Biochemist: Which surface of the target, a glutathione S-transferase from Pseudomonadota, does this 89-residue minibinder cover?

The target sequence: MMTLYSGSTDPYSHRCRIVLFEKDMDFEIIDVDMHNKPEEIASISPSGKMPVLVERDLVLTESNIINEYIDERFPHPQLMPPDPVMRARARLVLFNFEHDLFTHVNTLEHSLGKASDKARQEIRDSLSQLTPILTKQKYLMNDEFSMLDVAIAPLLWRLEHYGIELPKMAAPVLKYRERLFSRPAFINALTPTEKALRK

The starting binder: MSRAQKFKIKLFSNKKGKKKRLKVAKKFIKFLKRKGNKKNAKIAKAYYLVIKNSKKPFNPALLHLTFDLDDDLEDFMDDYGLDEDDLDD

A model of the two together, with the target as the first chain:
Amino acid sequence: MMTLYSGSTDPYSHRCRIVLFEKDMDFEIIDVDMHNKPEEIASISPSGKMPVLVERDLVLTESNIINEYIDERFPHPQLMPPDPVMRARARLVLFNFEHDLFTHVNTLEHSLGKASDKARQEIRDSLSQLTPILTKQKYLMNDEFSMLDVAIAPLLWRLEHYGIELPKMAAPVLKYRERLFSRPAFINALTPTEKALRK
Amino acid sequence: MSRAQKFKIKLFSNKKGKKKRLKVAKKFIKFLKRKGNKKNAKIAKAYYLVIKNSKKPFNPALLHLTFDLDDDLEDFMDDYGLDEDDLDD
């Protein structure tokens, strides 16, 4: 039995919930209140960070590591490209999402005040760089949904909550996120608290 | 990397001294429109606008996700007698 310990509004946990619902497999999600963490969390996540995947003796942290493991265990639908060159390119983009986007997401998850305006600008600029790709194609890797789309979707859901407005030239990014949000797995992965974040 | 890929990366970089690169990018967009390649002209325009309006270096990993412009850049470079050294201010 695969069990995901998941923060109900946590954008990294959100990535893993999306993958579990895309795979249509048997899993358990345990919702963790970050203000009242169960004692068992301390033994499996000393940092207290979510998500955590537990499968028998295996304990995994880091959303992208967890998601790649799930993709290897349940390859249908396949979310990482099978070709080694394209797989390496996908991993590089995932790595860059952590530096260019999610370090600033972390800032905004701790503070939505004016002190976070730099983080908002960094996210705005980095998301705008996706515009040429999304002018060309339906999803980030190609016209098929992939792990790149999973990794970025929680941020795109939270733009209004974070107070981020994209420039007009980035309109393809806004069209793209509506395609992501219309997927059944994305809808099923949203928690009630996350549904409330958008308007 | 191919000749077109090297040119593409430099052309759409957000490095210091981008004035000439932006002028060349506009010429490339016009070249694509004259050829009737509306799809690639839109893609090239998207790159141009990102570089023009962004304070942040363009991430080259994102350039490797699409290669649709490479053949057109090769033709453009040949027609205009350009290589990557011509992109320096």

Structural biologist: A mostly helical face, where the target's V93, L130, I133 and M141 form a hydrophobic patch bordered by charged R89, D100 and K136. Every structure and outcome here is computed, not measured.

Biochemist: Suppose someone swaps in K56R/P57A. Binder K56 forms salt bridges with target D100 and E122, and P57 has a backbone hydrogen bond with target Q129. Would that be an upgrade?

Structural biologist: No, more of a wash in the prediction. Arginine keeps the E122 bridge but loses D100. Alanine retains the hydrogen bond, which apparently needs no proline ring.

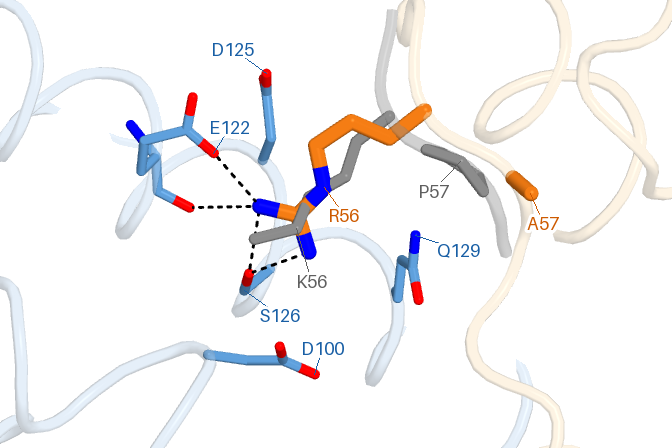
K56R/P57A near target D100, E122 and Q129, with old side chains gray, new ones orange and target residues blue. In every panel, a dashed line is a polar contact in that particular model; the discussion ignores those that don't recur across predictions.

Biochemist: Consider Y47W/L65F. Binder Y47 rests on target P132, and L65 on target V93, I133 and M141. Does this raise, lower or preserve predicted binding?

Structural biologist: Preserves it. Tryptophan still meets P132, while phenylalanine leaves I133 and reaches target M86, R89 and L148. The gains and losses may cancel.

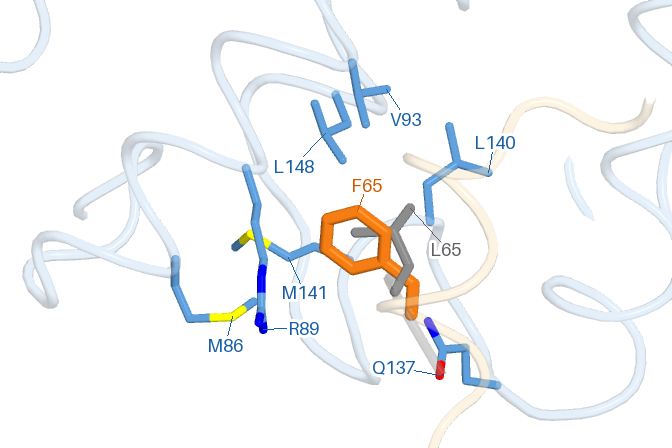
L65F among target M86, R89, V93, M141 and L148.

Biochemist: In the binder's loop, S54 has no steady partner, while K56 has its salt bridges. Gain, loss or no change from S54Q/K56T?

Structural biologist: No predicted change. Both new residues touch target D125, threonine with a hydrogen bond. Either that offsets the lost bridges, or they contribute little.

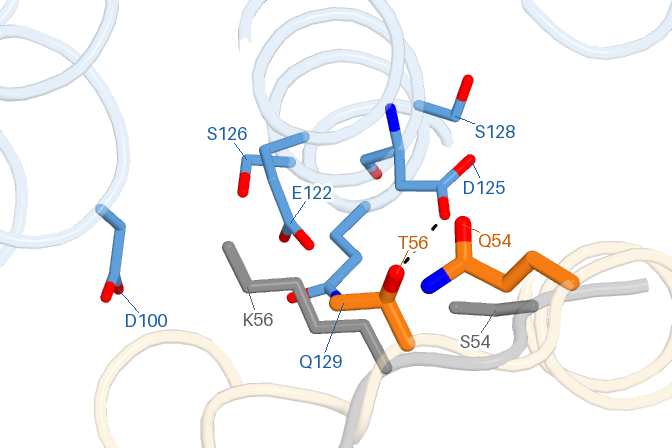
S54Q/K56T near target D100, E122 and D125.

Biochemist: Binder T66 lies against target K136, next to L65 on the hydrophobic patch. Does L65F/T66V impair binding?

Structural biologist: No, modelled binding is left intact. The ring again reaches target M86 and L148, and valine takes over the contact with target I133. This looks like a rearrangement without net benefit.

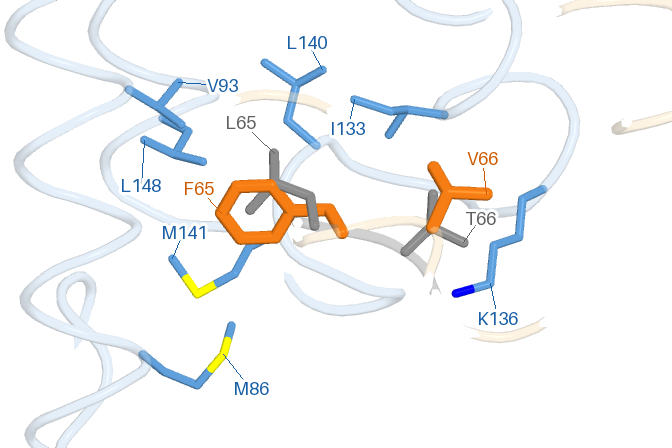
L65F/T66V with target M86, I133, K136 and L148.

Biochemist: Does L65F alone, replacing the leucine on target V93, I133 and M141, strengthen binding?

Structural biologist: No, predicted binding stays about the same. The ring spreads farther but gives up I133, perhaps an even trade. The start remains the running best.

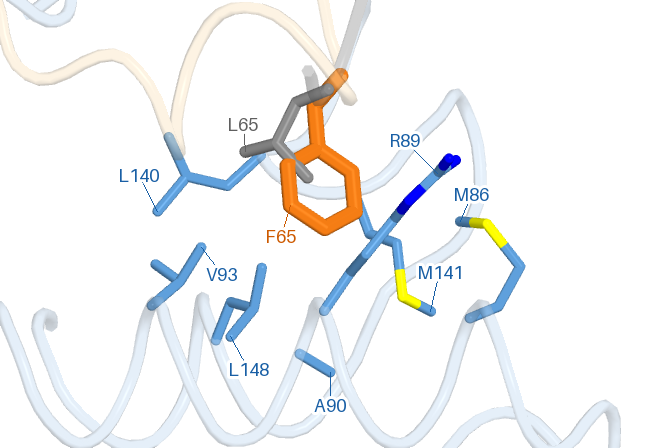
L65F beside target M86, V93, M141 and L148.

Biochemist: Suppose the candidate is F58E/L65K, changing that leucine and binder F58, which leans on target Q129. An upgrade?

Structural biologist: No, a large predicted downgrade. Glutamate only grazes Q129, and lysine leaves the patch to brush target K136 and Q137. Losing hydrophobic contact probably hurts, though neither swap is isolated.

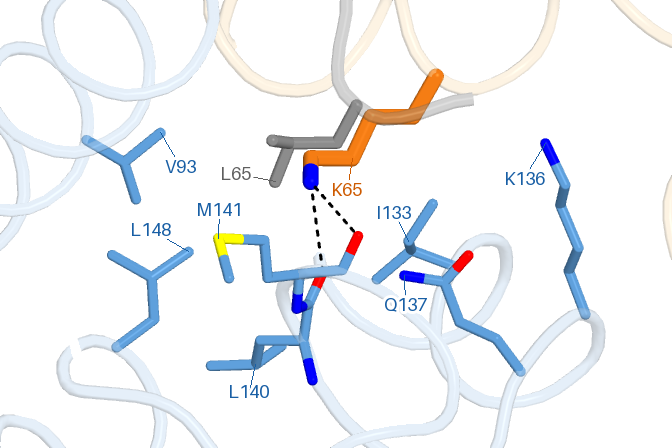
L65K with target V93, I133, K136 and Q137.

Biochemist: Consider V50T, in the binder's third helix, where valine touches target Q129, P132 and M169. Is binding raised, lowered or preserved?

Structural biologist: Lowered, by prediction. Threonine keeps only Q129. It is about valine's size, so the likely problem is a hydroxyl beside nonpolar proline and methionine.

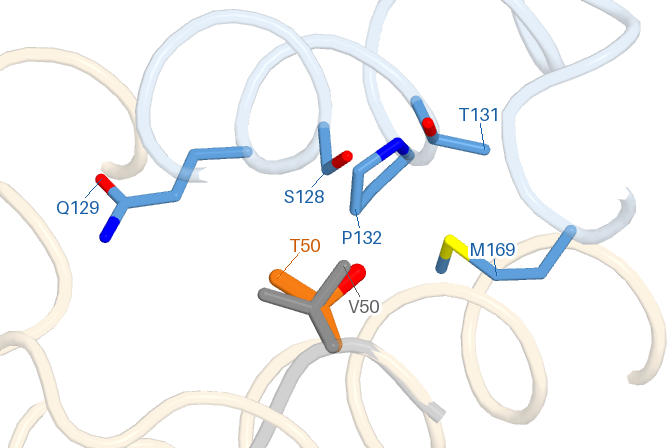
V50T near target Q129, P132 and M169.

Biochemist: Neighboring binder L49 also touches target M169. Gain, loss or no change from L49S?

Structural biologist: A predicted gain, making this the running best. Serine still meets M169, and binder F58 picks up target P132, while polar links to target N96 and D100 drop away. The contacts don't clearly explain the improvement.

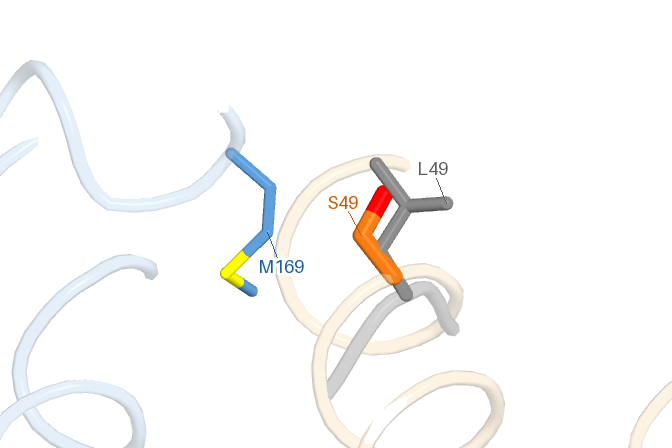
L49S beside target M169.

Biochemist: With L49S carried forward, does A61V impair binding? That alanine, in the binder's fourth helix, sits against target L92.

Structural biologist: No, binding is expected to hold. Valine adds target V93, but binder L65 loses target M141, possibly cancelling any benefit. Alanine stays.

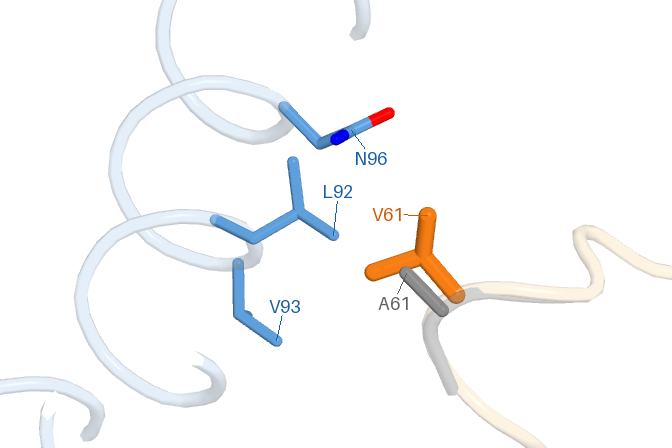
A61V with target L92, V93 and N96.

Biochemist: F67, in the binder's fifth helix, lies against target R89. Does F67E strengthen binding?

Structural biologist: Yes, it strengthens predicted binding and joins L49S in the running best. A negative charge may suit the positive arginine nearby. That is tentative, since glutamate makes only glancing contact here and binder D68 loses its salt bridge to target K136.

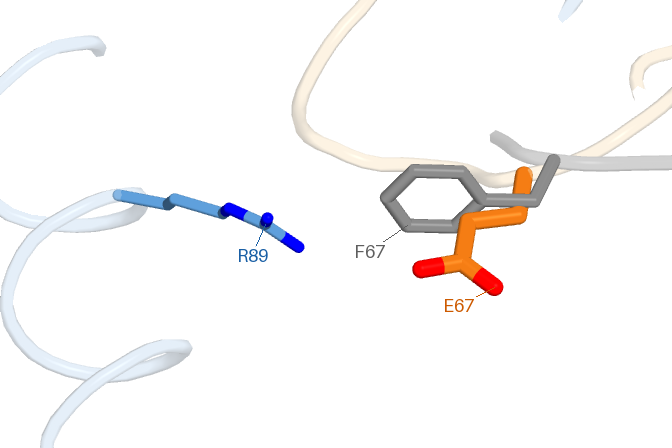
F67E beside target R89.

Biochemist: Suppose F58I/H64D goes in. Binder F58 now touches target Q129 and P132, and H64 has a backbone hydrogen bond with target R89. Would that be an upgrade?

Structural biologist: No, a predicted wash. Isoleucine keeps only Q129, and aspartate touches R89 without that bond. Binder D68 regains its bridge while L65 loses some hydrophobic contact, so the effects may balance.

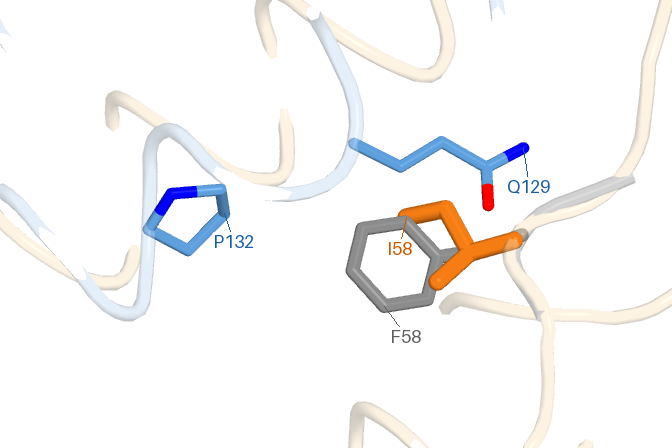
F58I near target Q129 and P132.

Biochemist: Consider I43T, where the binder's isoleucine rests against target K136. Does it raise, lower or preserve binding?

Structural biologist: Preserves it, as modelled. Threonine keeps K136, touches target P132 and hydrogen-bonds to target T135. The new bond may merely repay the cost of displacing water. The running best is unchanged.

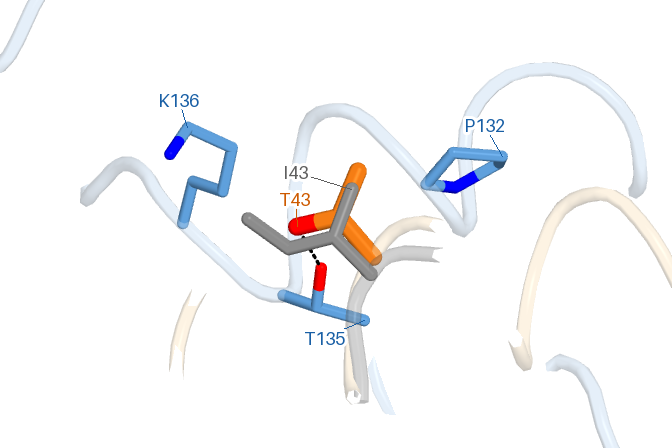
I43T with target P132, T135 and K136.

Biochemist: Binder L62 nestles among target V93, Q129, L130 and I133. Does L62R impair binding?

Structural biologist: Yes, predicted binding is severely impaired. Arginine abandons those contacts for a salt bridge with target D100. An ion pair seems a poor substitute for a leucine filling this largely nonpolar site.

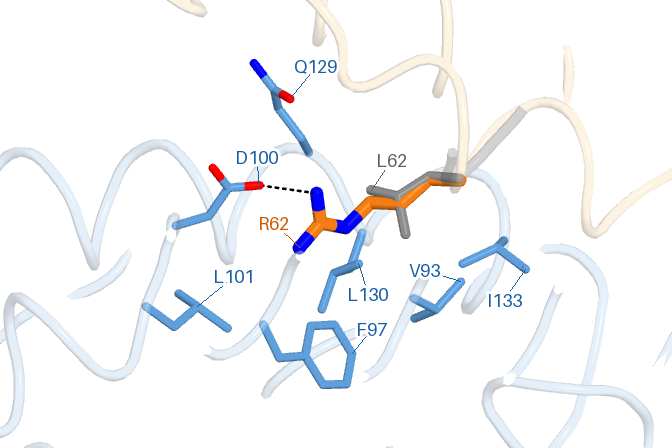
L62R among target V93, D100, L130 and I133.

Biochemist: Binder Y47 still rests on target P132. Does Y47L strengthen binding?

Structural biologist: No, computed binding gets weaker, although leucine also touches P132. Aromatic faces stack well against proline, which could explain why tryptophan is tolerated in the earlier paired swap and leucine falls short.

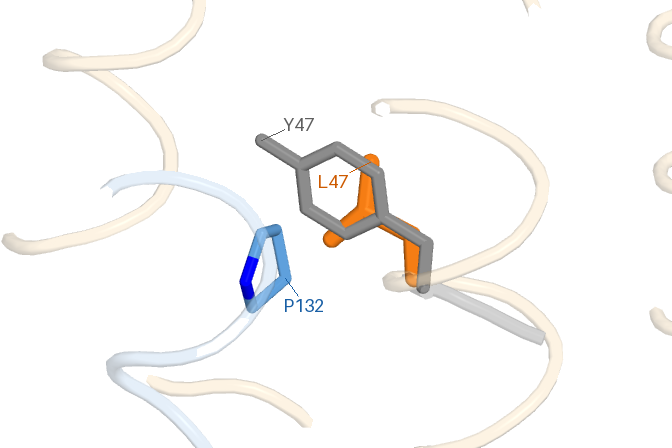
Y47L beside target P132.

Biochemist: Binder F58 contacts target Q129 and P132, and L65 now meets target V93, I133 and L148. Gain, loss or no change from F58I/L65F?

Structural biologist: A predicted gain, and both swaps are kept. Isoleucine holds Q129. Phenylalanine retains the leucine's partners and adds target M141, with a backbone hydrogen bond to target K136. Fuller coverage of the patch may help, but neither swap earns sole credit: each also appears in neutral candidates.

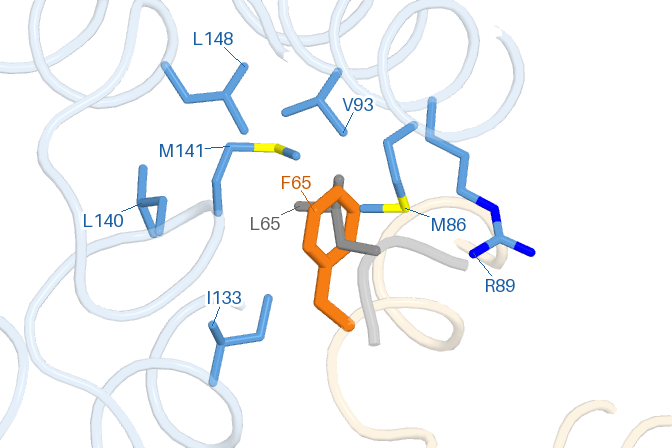
L65F among target V93, I133, M141 and L148.

Biochemist: Which design is best overall?

Structural biologist: The one carrying L49S/F58I/L65F/F67E. It is predicted to bind far better than the start, with a confidently modelled interface in which binder E67 forms a salt bridge with target R89.

Its sequence: MSRAQKFKIKLFSNKKGKKKRLKVAKKFIKFLKRKGNKKNAKIAKAYYSVIKNSKKPINPALLHFTEDLDDDLEDFMDDYGLDEDDLDD

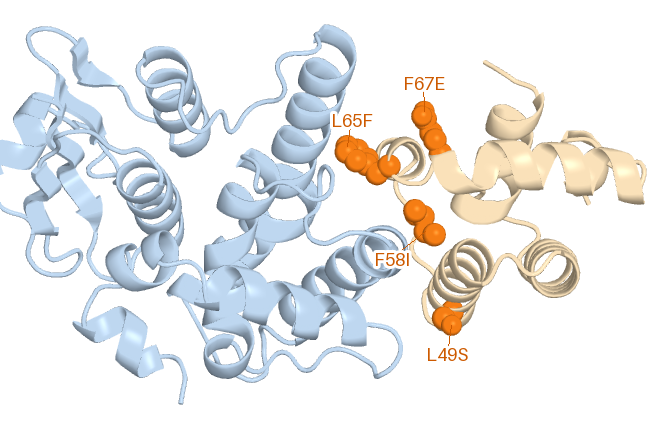
The whole final complex, with the target pale blue, the binder pale orange and the side chains of L49S/F58I/L65F/F67E as orange spheres.

Biochemist: So what does this target want from a binder?

Structural biologist: The predictions favor a nonpolar center: binder leucine 62 against target L130 and I133, and a hydrophobic residue at binder 65, with phenylalanine doing best alongside isoleucine 58. They also favor an aromatic ring at binder 47 over target P132, and valine at binder 50 beside target M169. Around that center, they prefer serine at binder 49 and glutamate at binder 67, near target R89, while binder 43, 56 and 61 tolerate the swaps tried.

They disfavor arginine at binder 62, charges at 58 and 65 together, threonine at 50 and leucine at 47. Here, a new salt bridge is not expected to make up for abandoning the hydrophobic patch.